The target is an archaeal DNA-directed RNA polymerase, possibly just one domain of it.

Target sequence: MVKPKVEILEKTKTSINIKITDYKDITLWGALVDKLRDLNAKAIYREENPLLNNLEVFVEVQDGDAVDAIKSCAKALYLDVDNIENQVTKKLK

Starting antibody Fv, numbered sequentially along each chain: VH: EVQLQQSGPELEKPGASVKISCKASGYTFTDYNMNWVKQSNGKSLEWIGNISSSDGSTSYNQKFKGRATLTVDKSSSTAYMQLKSLTSEDSAVYYCARWILFGNAKDYWGQGTTLTVSS VL: DIQMTQSPASLSASVGETVTITCRASKNIFEFLAWYQQKQGKSPQLLVYNAANLAEGVPSRFSGSGSGTQFSLKINSLQPEDFGSYYCQHAFNKPYTFGGGTKLEIK

Backbone model:
């Protein structure tokens, strides 16, 4: 319901460094970074200050737009989660 | 220049174990995941699994779960794949790869390690 | 697991011809598909990523197309160096499975 606040710390043609405040689920950000790294993007995240719920994420691609890479990976993760939900629903019937 | 240098050919007997290494150079090892691929009979490619070089977390193809173990040594920038309880069907070429699907990127593969399992 | 069905399994063609290789996914994988070339005795090399984008250094006579479950790799005006094996692979979710391959031979 409440969205995390996203702040761009730095952006180049091929990289982006963002700060996320009020994040809800570090596991989802970990999964995103893992997907990016699976697909040959340089990607890291770290908690900047756990007491403030601040997360910093850096993504760099060899060519192209790092934001597009993030969007593509987030899309894949969202669609994969939706497929799992549908399978569980079918089994509960 | 990015390079993945694999250990040399292996000859083993059924029931044995083997550990294949993949030494990475030319990039920050902990920034990327490492994949392992099996190629049987010079044609069939199978994804074995991958490993995060930063925290050692792994994912396996169910076909290989329980027999394959992926590890990393961050200090030497080296990934390892151990395969145990070998059978003749494990005879194949094994690759490590830093894999690609974004940007105008270039994939990087090791040269391959041939494993022969014979009685 | 998502199965990738690649066809044809083998293909003979002459230099200068145009060939098309197809790949079908058992589930919607959107644009998350790659094509690789493997020459005999060598590691695979990326040709196409995200279904249609050429990898670094790949000649423009290669093109990929498709989305969802149906994908194609087209090679225009075949050259002698294009003979070898071709594989598709999805990158939608784990496990990242490959197609069965297509061996392209000179006629």
């Amino acid at each position: 319901m409440v969205k995390p606040k996203v702040e761009i710390l730095e952006k180049t043609k091929t990289s982006i460094n963002i700060k996320i405040t009020d994040y809800k689920d570090i596991t989802l950000w970990g999964a995103l970074v893992d997907k990016l790294r699976d697909l040959n993007a340089k990607a890291i995240y770290r908690e900047e200050n756990p007491l403030l719920n601040n997360l910093e994420v850096f993504v760099e691609v060899q060519d192209g737009d790092a934001v597009d890479a993030i969007k593509s990976c987030a899309k894949a993760l969202y669609l994969d989660v939706d497929n799992i939900e549908n399978q569980v629903t079918k089994k509960l019937k | 220049e990015v390079q993945l240098q694999q250990s040399g050919p292996e000859l083993e007997k059924p029931g044995a174990s083997v550990k294949i290494s993949c030494k990475a150079s030319g990039y920050t090892f902990t920034d990327y995941n490492m994949n392992w691929v099996k190629q049987s009979n010079g044609k069939s490619l199978e994804w074995i699994g991958n490993i995060s070089s930063s925290d050692g977390s792994t994912s396996y193809n169910q076909k290989f779960k329980g027999r394959a173990t992926l590890t990393v040594d961050k200090s030497s920038s080296t990934a390892y794949m151990q395969l145990k309880s070998l059978t003749s069907e494990d005879s194949a070429v094994y690759y490590c790869a830093r894999w690609i699907l974004f940007g105008n990127a270039k994939d990087y593969w090791g040269q391959g390690t041939t494993l022969t399992v014979s009685s | 697991d998502i199965q990738m069905t690649q066809s044809p399994a083998s293909l003979s063609a002459s230099v200068g011809e145009t060939v098309t290789i197809t790949c079908r996914a058992s589930k919607n994988i959107f644009e998350f598909l790659a094509w690789y070339q493997q020459k005999q005795g060598k590691s695979p090399q990326l040709l196409v990523y995200n279904a249609a984008n050429l990898a670094e250094g790949v000649p423009s006579r290669f093109s990929g197309s498709g989305s969802g479950t149906q994908f194609s790799l087209k090679i225009n005006s075949l050259q002698p160096e294009d003979f070898g094996s071709y594989y598709c692979q999805h990158a939608f979710n784990k496990p990242y499975t490959f197609g069965g391959g297509t061996k392209l031979e000179i006629k």

All structures and outcomes here are computed predictions, not measurements.

Round 1 pairs VH T30V with VL F92M, and the variant is predicted to bind worse than the starting design, which is kept. VH Thr30 bonds to target Arg37 through its backbone, which valine could also do. VL Phe92 rests on target Ala76, Leu79 and Asp80, where flexible methionine may fit less well, but no reliable pose emerges to check this.

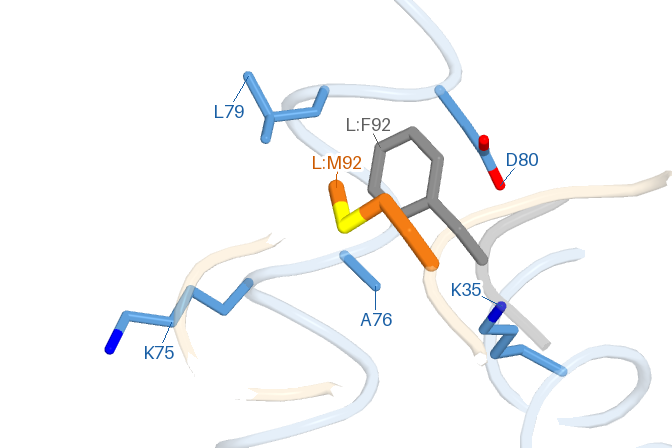
VL F92M near target Ala76, Leu79 and Asp80, with the old side chain gray, the new one orange and the target blue. Here and below, any dashes link polar atoms that lie close in one sampled model; the text goes by what most predictions agree on, which may be fewer bonds.

Round 2 combines VH N35Y, S53V, I100H and F102I, and the predicted outcome is a large loss of binding. The new pose is uncertain. Losing the VH Phe102 ring, which covers target Leu39, Ala69, Ser72 and Cys73, is one plausible cause.

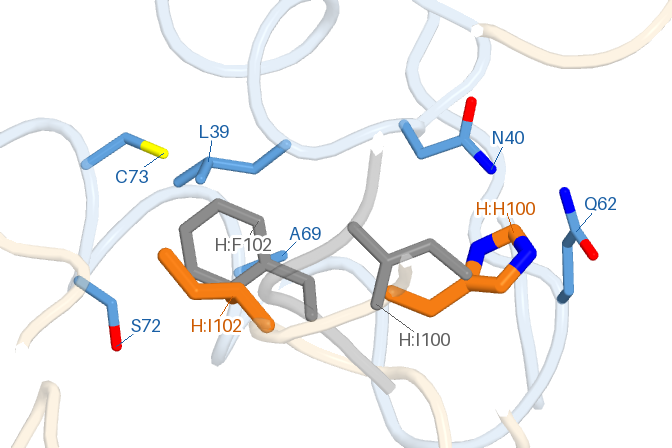
VH F102I and I100H near target Leu39, Asn40 and Ser72.

In round 3, VH S53P, W99L and L101I with VL F30D are predicted to benefit binding, and become the best design so far. VL Asp30 keeps phenylalanine's contact with target Leu79 and adds a salt bridge to target Lys75, a likely contributor. The VH changes explain little: Pro53 has no steady contact, Leu99 and Ile101 lose their predecessors' backbone bonds, and Ile101 shifts from target Leu39 to Asn40.

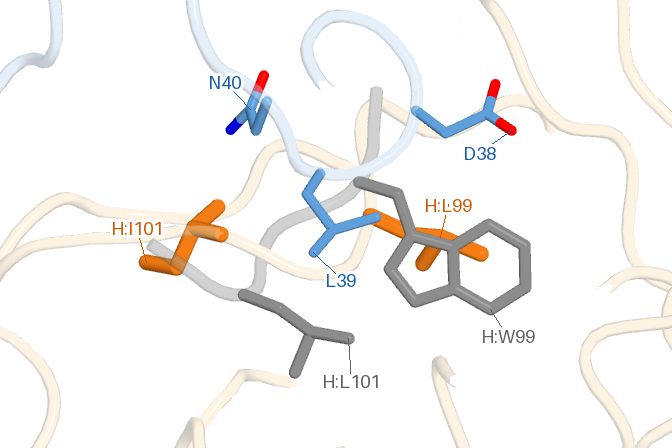
VH W99L and L101I beside target Asp38, Leu39 and Asn40.

If you make VH N104E and VL F32H in round 4, predicted binding drops sharply. VH Glu104 meets target Gln62, whereas asparagine grazed target Asp63. VL His32 keeps target Ser72 but loses Ala76, suggesting that a smaller, polar ring covers this helix poorly.

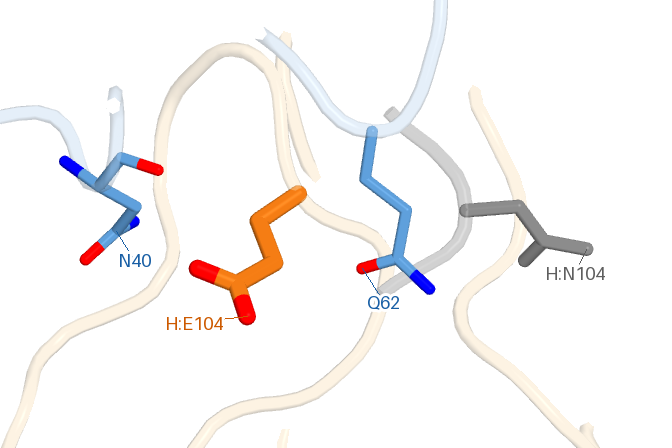
VH N104E near target Asn40 and Gln62, with the old binder laid onto the new pose.

With VH N33Y, R98E, I101V and K106S in round 5, the interface is predicted to bind far worse. VH Asn33 had hydrogen-bonded to target Asp34, Arg37 and Asp38, and VH Arg98 to target Asn40. Tyrosine's bulk and glutamate's reversed charge could disrupt these bonds, though the variant cannot be placed confidently.

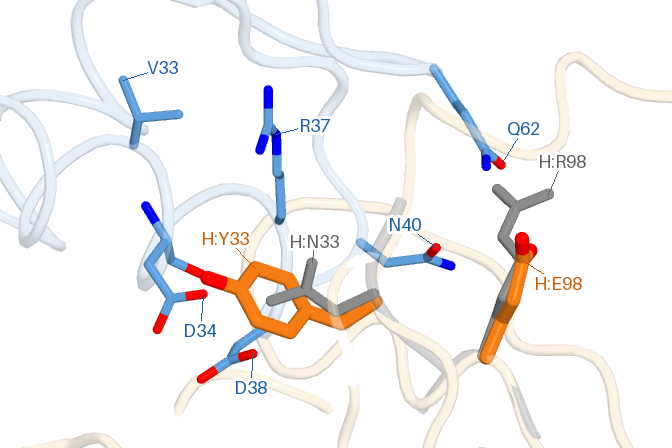
VH N33Y and R98E near target Asp34, Arg37, Asp38 and Asn40, with the variant laid onto the earlier pose.

Round 6 tries VH Y32D and L99S, and the predicted result is a loss of binding. VH Tyr32 spans target Asn40, Ala41 and Lys42, while the shorter aspartate reaches only Asn40. VH Ser99, like leucine, makes little contact, so the lost ring may matter more.

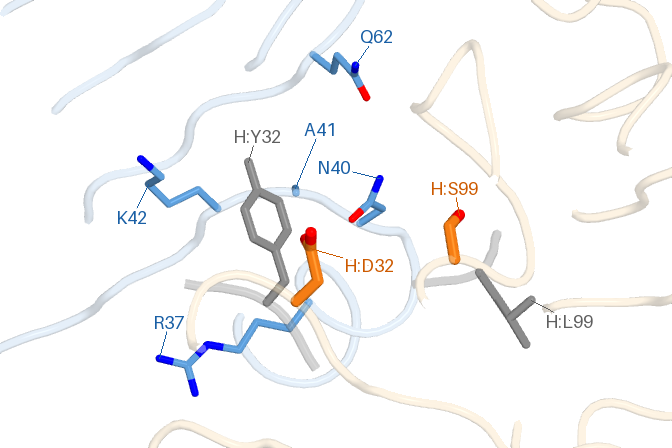
VH Y32D and L99S near target Asn40, Ala41 and Lys42.

In round 7, VH A105L with VL Y96D is predicted to be highly detrimental, and yields no dependable pose. VH Ala105 had no steady contact. VL Tyr96 hydrogen-bonded to target Asp38, so aspartate there removes a donor and may bring like charges together.

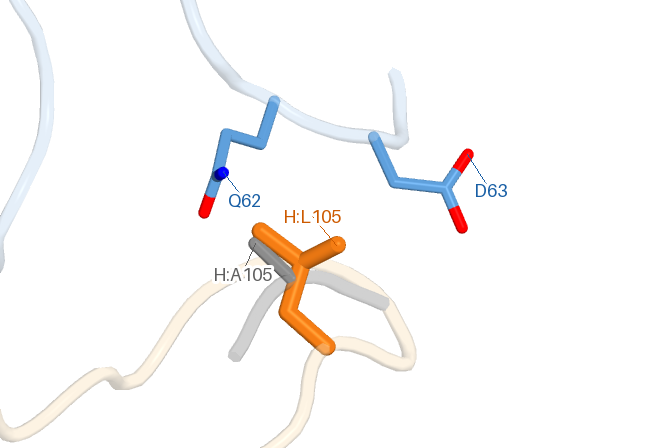
VH A105L near target Gln62 and Asp63.

With VH S52N and N104K in round 8, predicted binding goes up, and both join the best design so far. VH Asn52 keeps serine's hydrogen bond to target Arg37 and also leans against it, while the backbones of VH Thr30 and Asp31 bond to that arginine too. VH Lys104 touches target Asp63 more closely than asparagine did, without a salt bridge. Better enclosure of Arg37 may contribute.

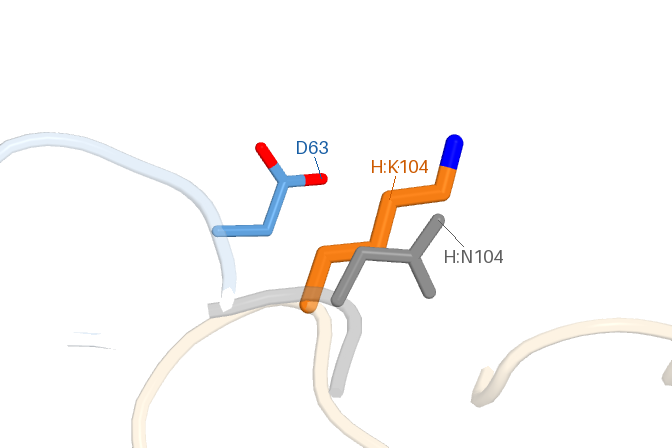
VH N104K beside target Asp63.

For round 9's VH N33A, I100R and F102M with VL K94S, the modelled interface binds far worse. No trustworthy pose is found. The replacements remove the VH Asn33 amide, the VH Phe102 ring and the VL Lys94 salt bridges to target Asp34 and Asp38, any of which could matter.

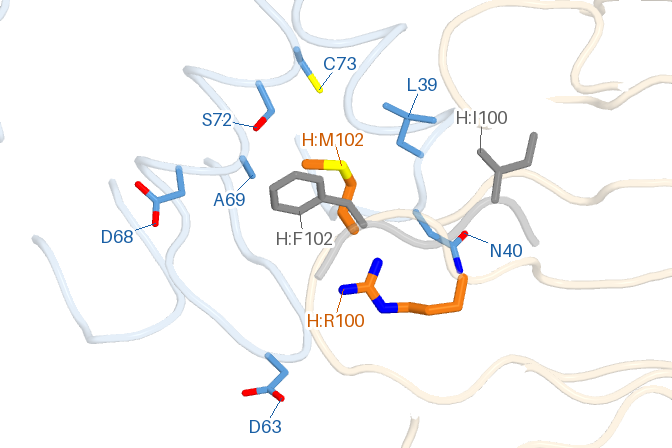
VH F102M and I100R near target Leu39, Ala69 and Ser72.

The computed outcome of VH Y32Q and I101K in round 10 is a loss of binding. VH Gln32 gains hydrogen bonds to the backbone of target Asn40 and Ala41, and VH Lys101 gains one to target Ser72. These may not repay the loss of tyrosine's flat surface, or the cost of placing a charge against target Leu39.

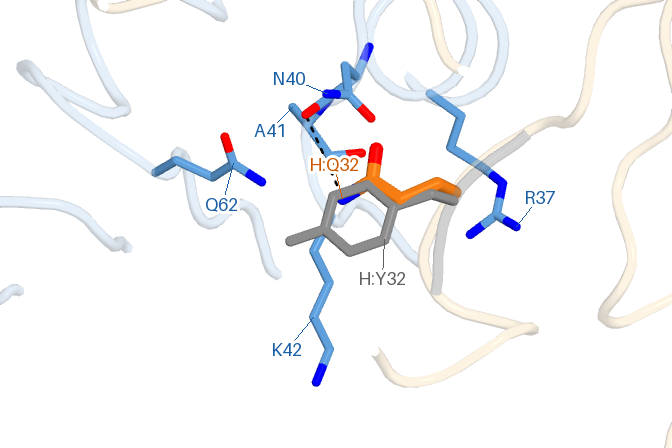
VH Y32Q near target Asn40, Ala41 and Lys42.

Applied in round 11, VH A105Y and VL N93F are predicted to harm binding greatly. VH Tyr105 extends alanine's contact with target Gln62, bonding to its backbone and reaching Val61. VL Phe93, however, cannot reproduce asparagine's hydrogen bond to target Asp80, which may outweigh that gain.

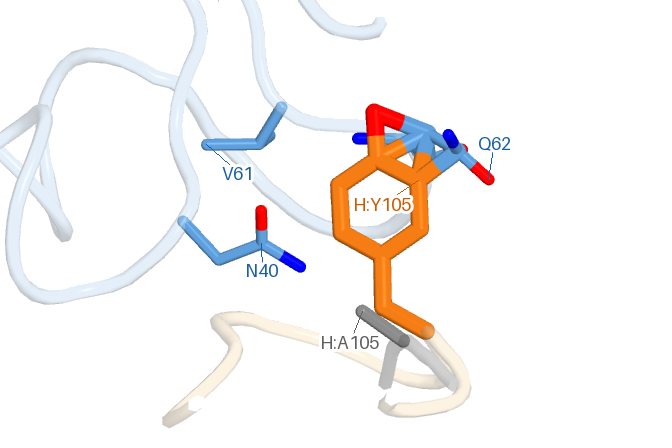
VH A105Y beside target Val61 and Gln62.

If you make VL K27R and Y96D in round 12, predicted binding goes down. VL Arg27, like lysine, only brushes the target near Asn83. VL Asp96 loses tyrosine's hold on target Asp38 and finds no steady partner, supporting the inference from round 7 that an acid is unsuitable here.

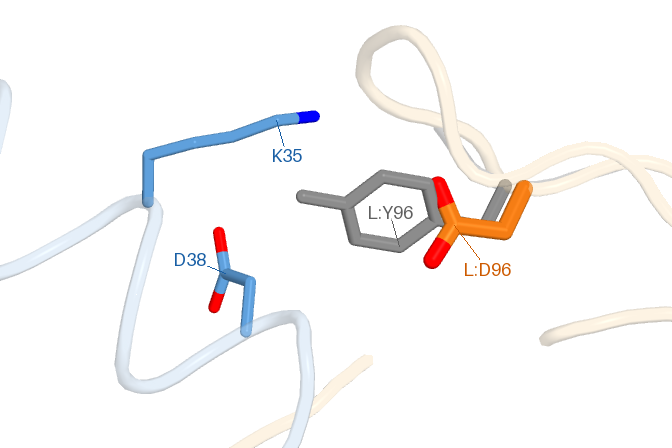
VL Y96D near target Lys35 and Asp38.

Round 13 brings VH D31E and N33D, and the variant is expected to bind far worse. Its pose is unresolved. VH Glu31 preserves the charge that pairs with target Lys42, although it is longer. VH Asp33 seems more disruptive, as it replaces a hydrogen-bond donor to target Asp38 with a like charge.

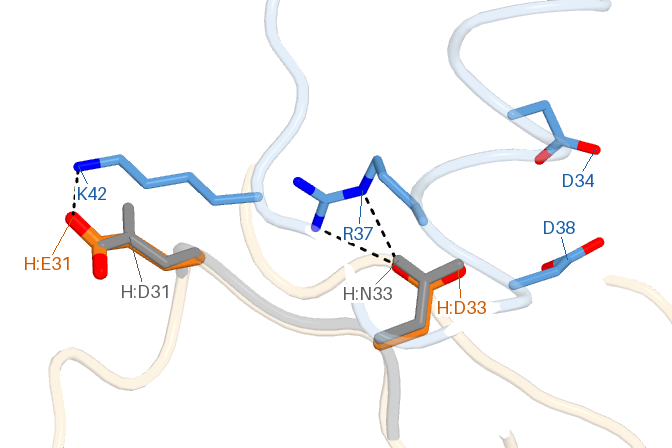
VH D31E and N33D near target Asp34, Arg37, Asp38 and Lys42.

Round 14 pairs VH K104D with VL A91L, and the predicted outcome is a gain in binding, so both enter the best design so far. VL Leu91 gives up alanine's backbone bond to target Lys35 and settles against target Leu39, a plausible hydrophobic gain. VH Asp104 only grazes target Asp63. Both lysine and aspartate have now appeared there in improved variants, so no simple charge rule emerges.

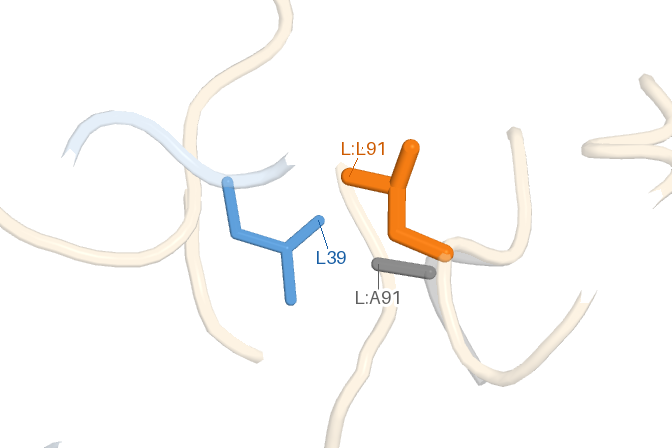
VL A91L beside target Leu39.

In round 15, VH T30S and R98K are predicted to be about neutral for binding, and are not carried forward. VH Ser30 retains the backbone bond to target Arg37, and VH Lys98 still hydrogen-bonds to target Asn40, consistent with the similar chemistry.

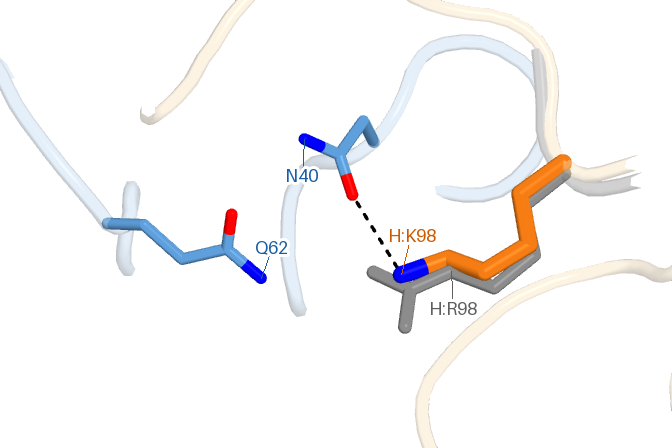
VH R98K near target Asn40 and Gln62.

With VH G103A and VL Y96R in round 16, predicted binding falls steeply, and no convincing pose remains. Arginine's charge should suit target Asp38, but it may not fit the space that VL Tyr96 fills. Alternatively, VH Gly103, which has little contact, may allow a loop shape that alanine resists.

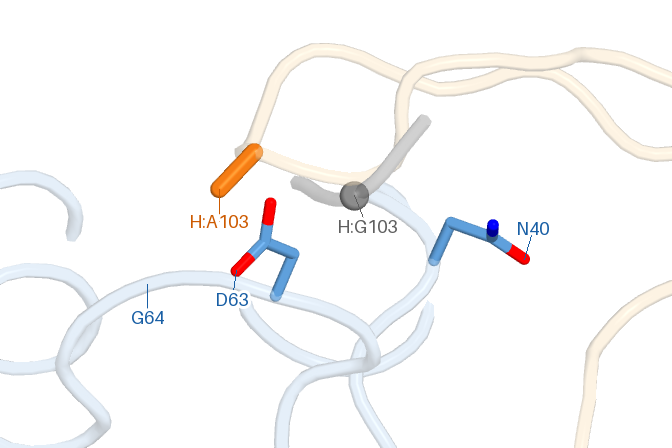
VH G103A near target Asn40, Asp63 and Gly64.

For VH N52E with VL D30W in round 17, the interface is predicted to bind far worse. VL Trp30 cannot form the salt bridge to target Lys75, and VH Glu52 may be too long despite complementing the charge of target Arg37. Without a reliable pose, both explanations are tentative.

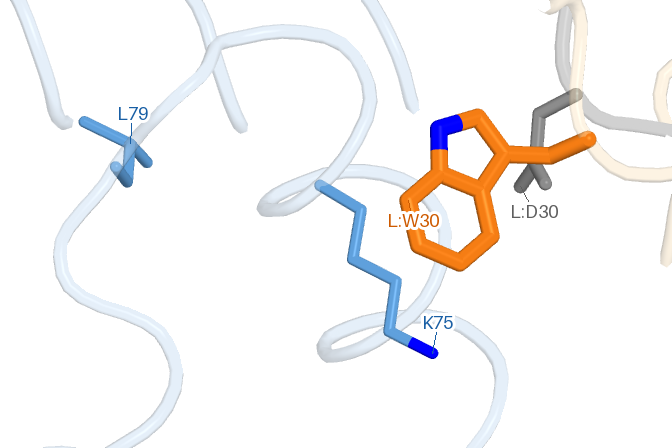
VL D30W near target Lys75 and Leu79.

The overall best design comes from round 14 and carries VH S52N, S53P, W99L, L101I and N104D with VL F30D and A91L. It has a confidently modelled interface and is predicted to bind far better than the start.

Its sequence: VH: EVQLQQSGPELEKPGASVKISCKASGYTFTDYNMNWVKQSNGKSLEWIGNINPSDGSTSYNQKFKGRATLTVDKSSSTAYMQLKSLTSEDSAVYYCARLIIFGDAKDYWGQGTTLTVSS VL: DIQMTQSPASLSASVGETVTITCRASKNIDEFLAWYQQKQGKSPQLLVYNAANLAEGVPSRFSGSGSGTQFSLKINSLQPEDFGSYYCQHLFNKPYTFGGGTKLEIK

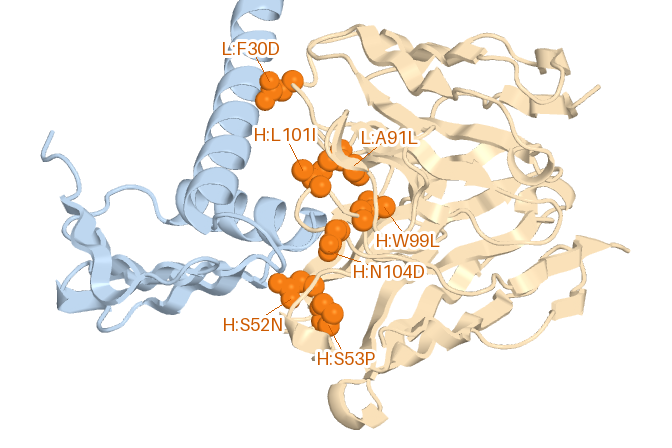
The final complex, with the target pale blue, the binder pale orange and side chains that differ from the start as orange spheres.

Since replacements always came in groups, individual preferences are inferences. The predictions favor hydrophobic cover for target Leu39 from VH Ile101 and Phe102 and VL Phe32 and Leu91. They also favor aromatic rings at VH Phe102 and VL Phe32 and Phe92 along the target helix from Ala69 to Asp80, and at VH Tyr32 over target Asn40 to Lys42.

Around these, the favored polar partners are VH Asn33 and Asn52 for target Arg37, and VH Asn33 and Asn50 with VL Lys94 and Tyr96 for the acidic patch at target Asp34 and Asp38. VL Asn93 serves target Asp80, and VH Arg98 or lysine serves target Asn40. Aspartates at VH 31 and VL 30 meet target Lys42 and Lys75, respectively.

The predictions argue against acids facing target Asp38, against trading the contacting rings for smaller or more flexible side chains, and against giving up established polar pairs for added bulk.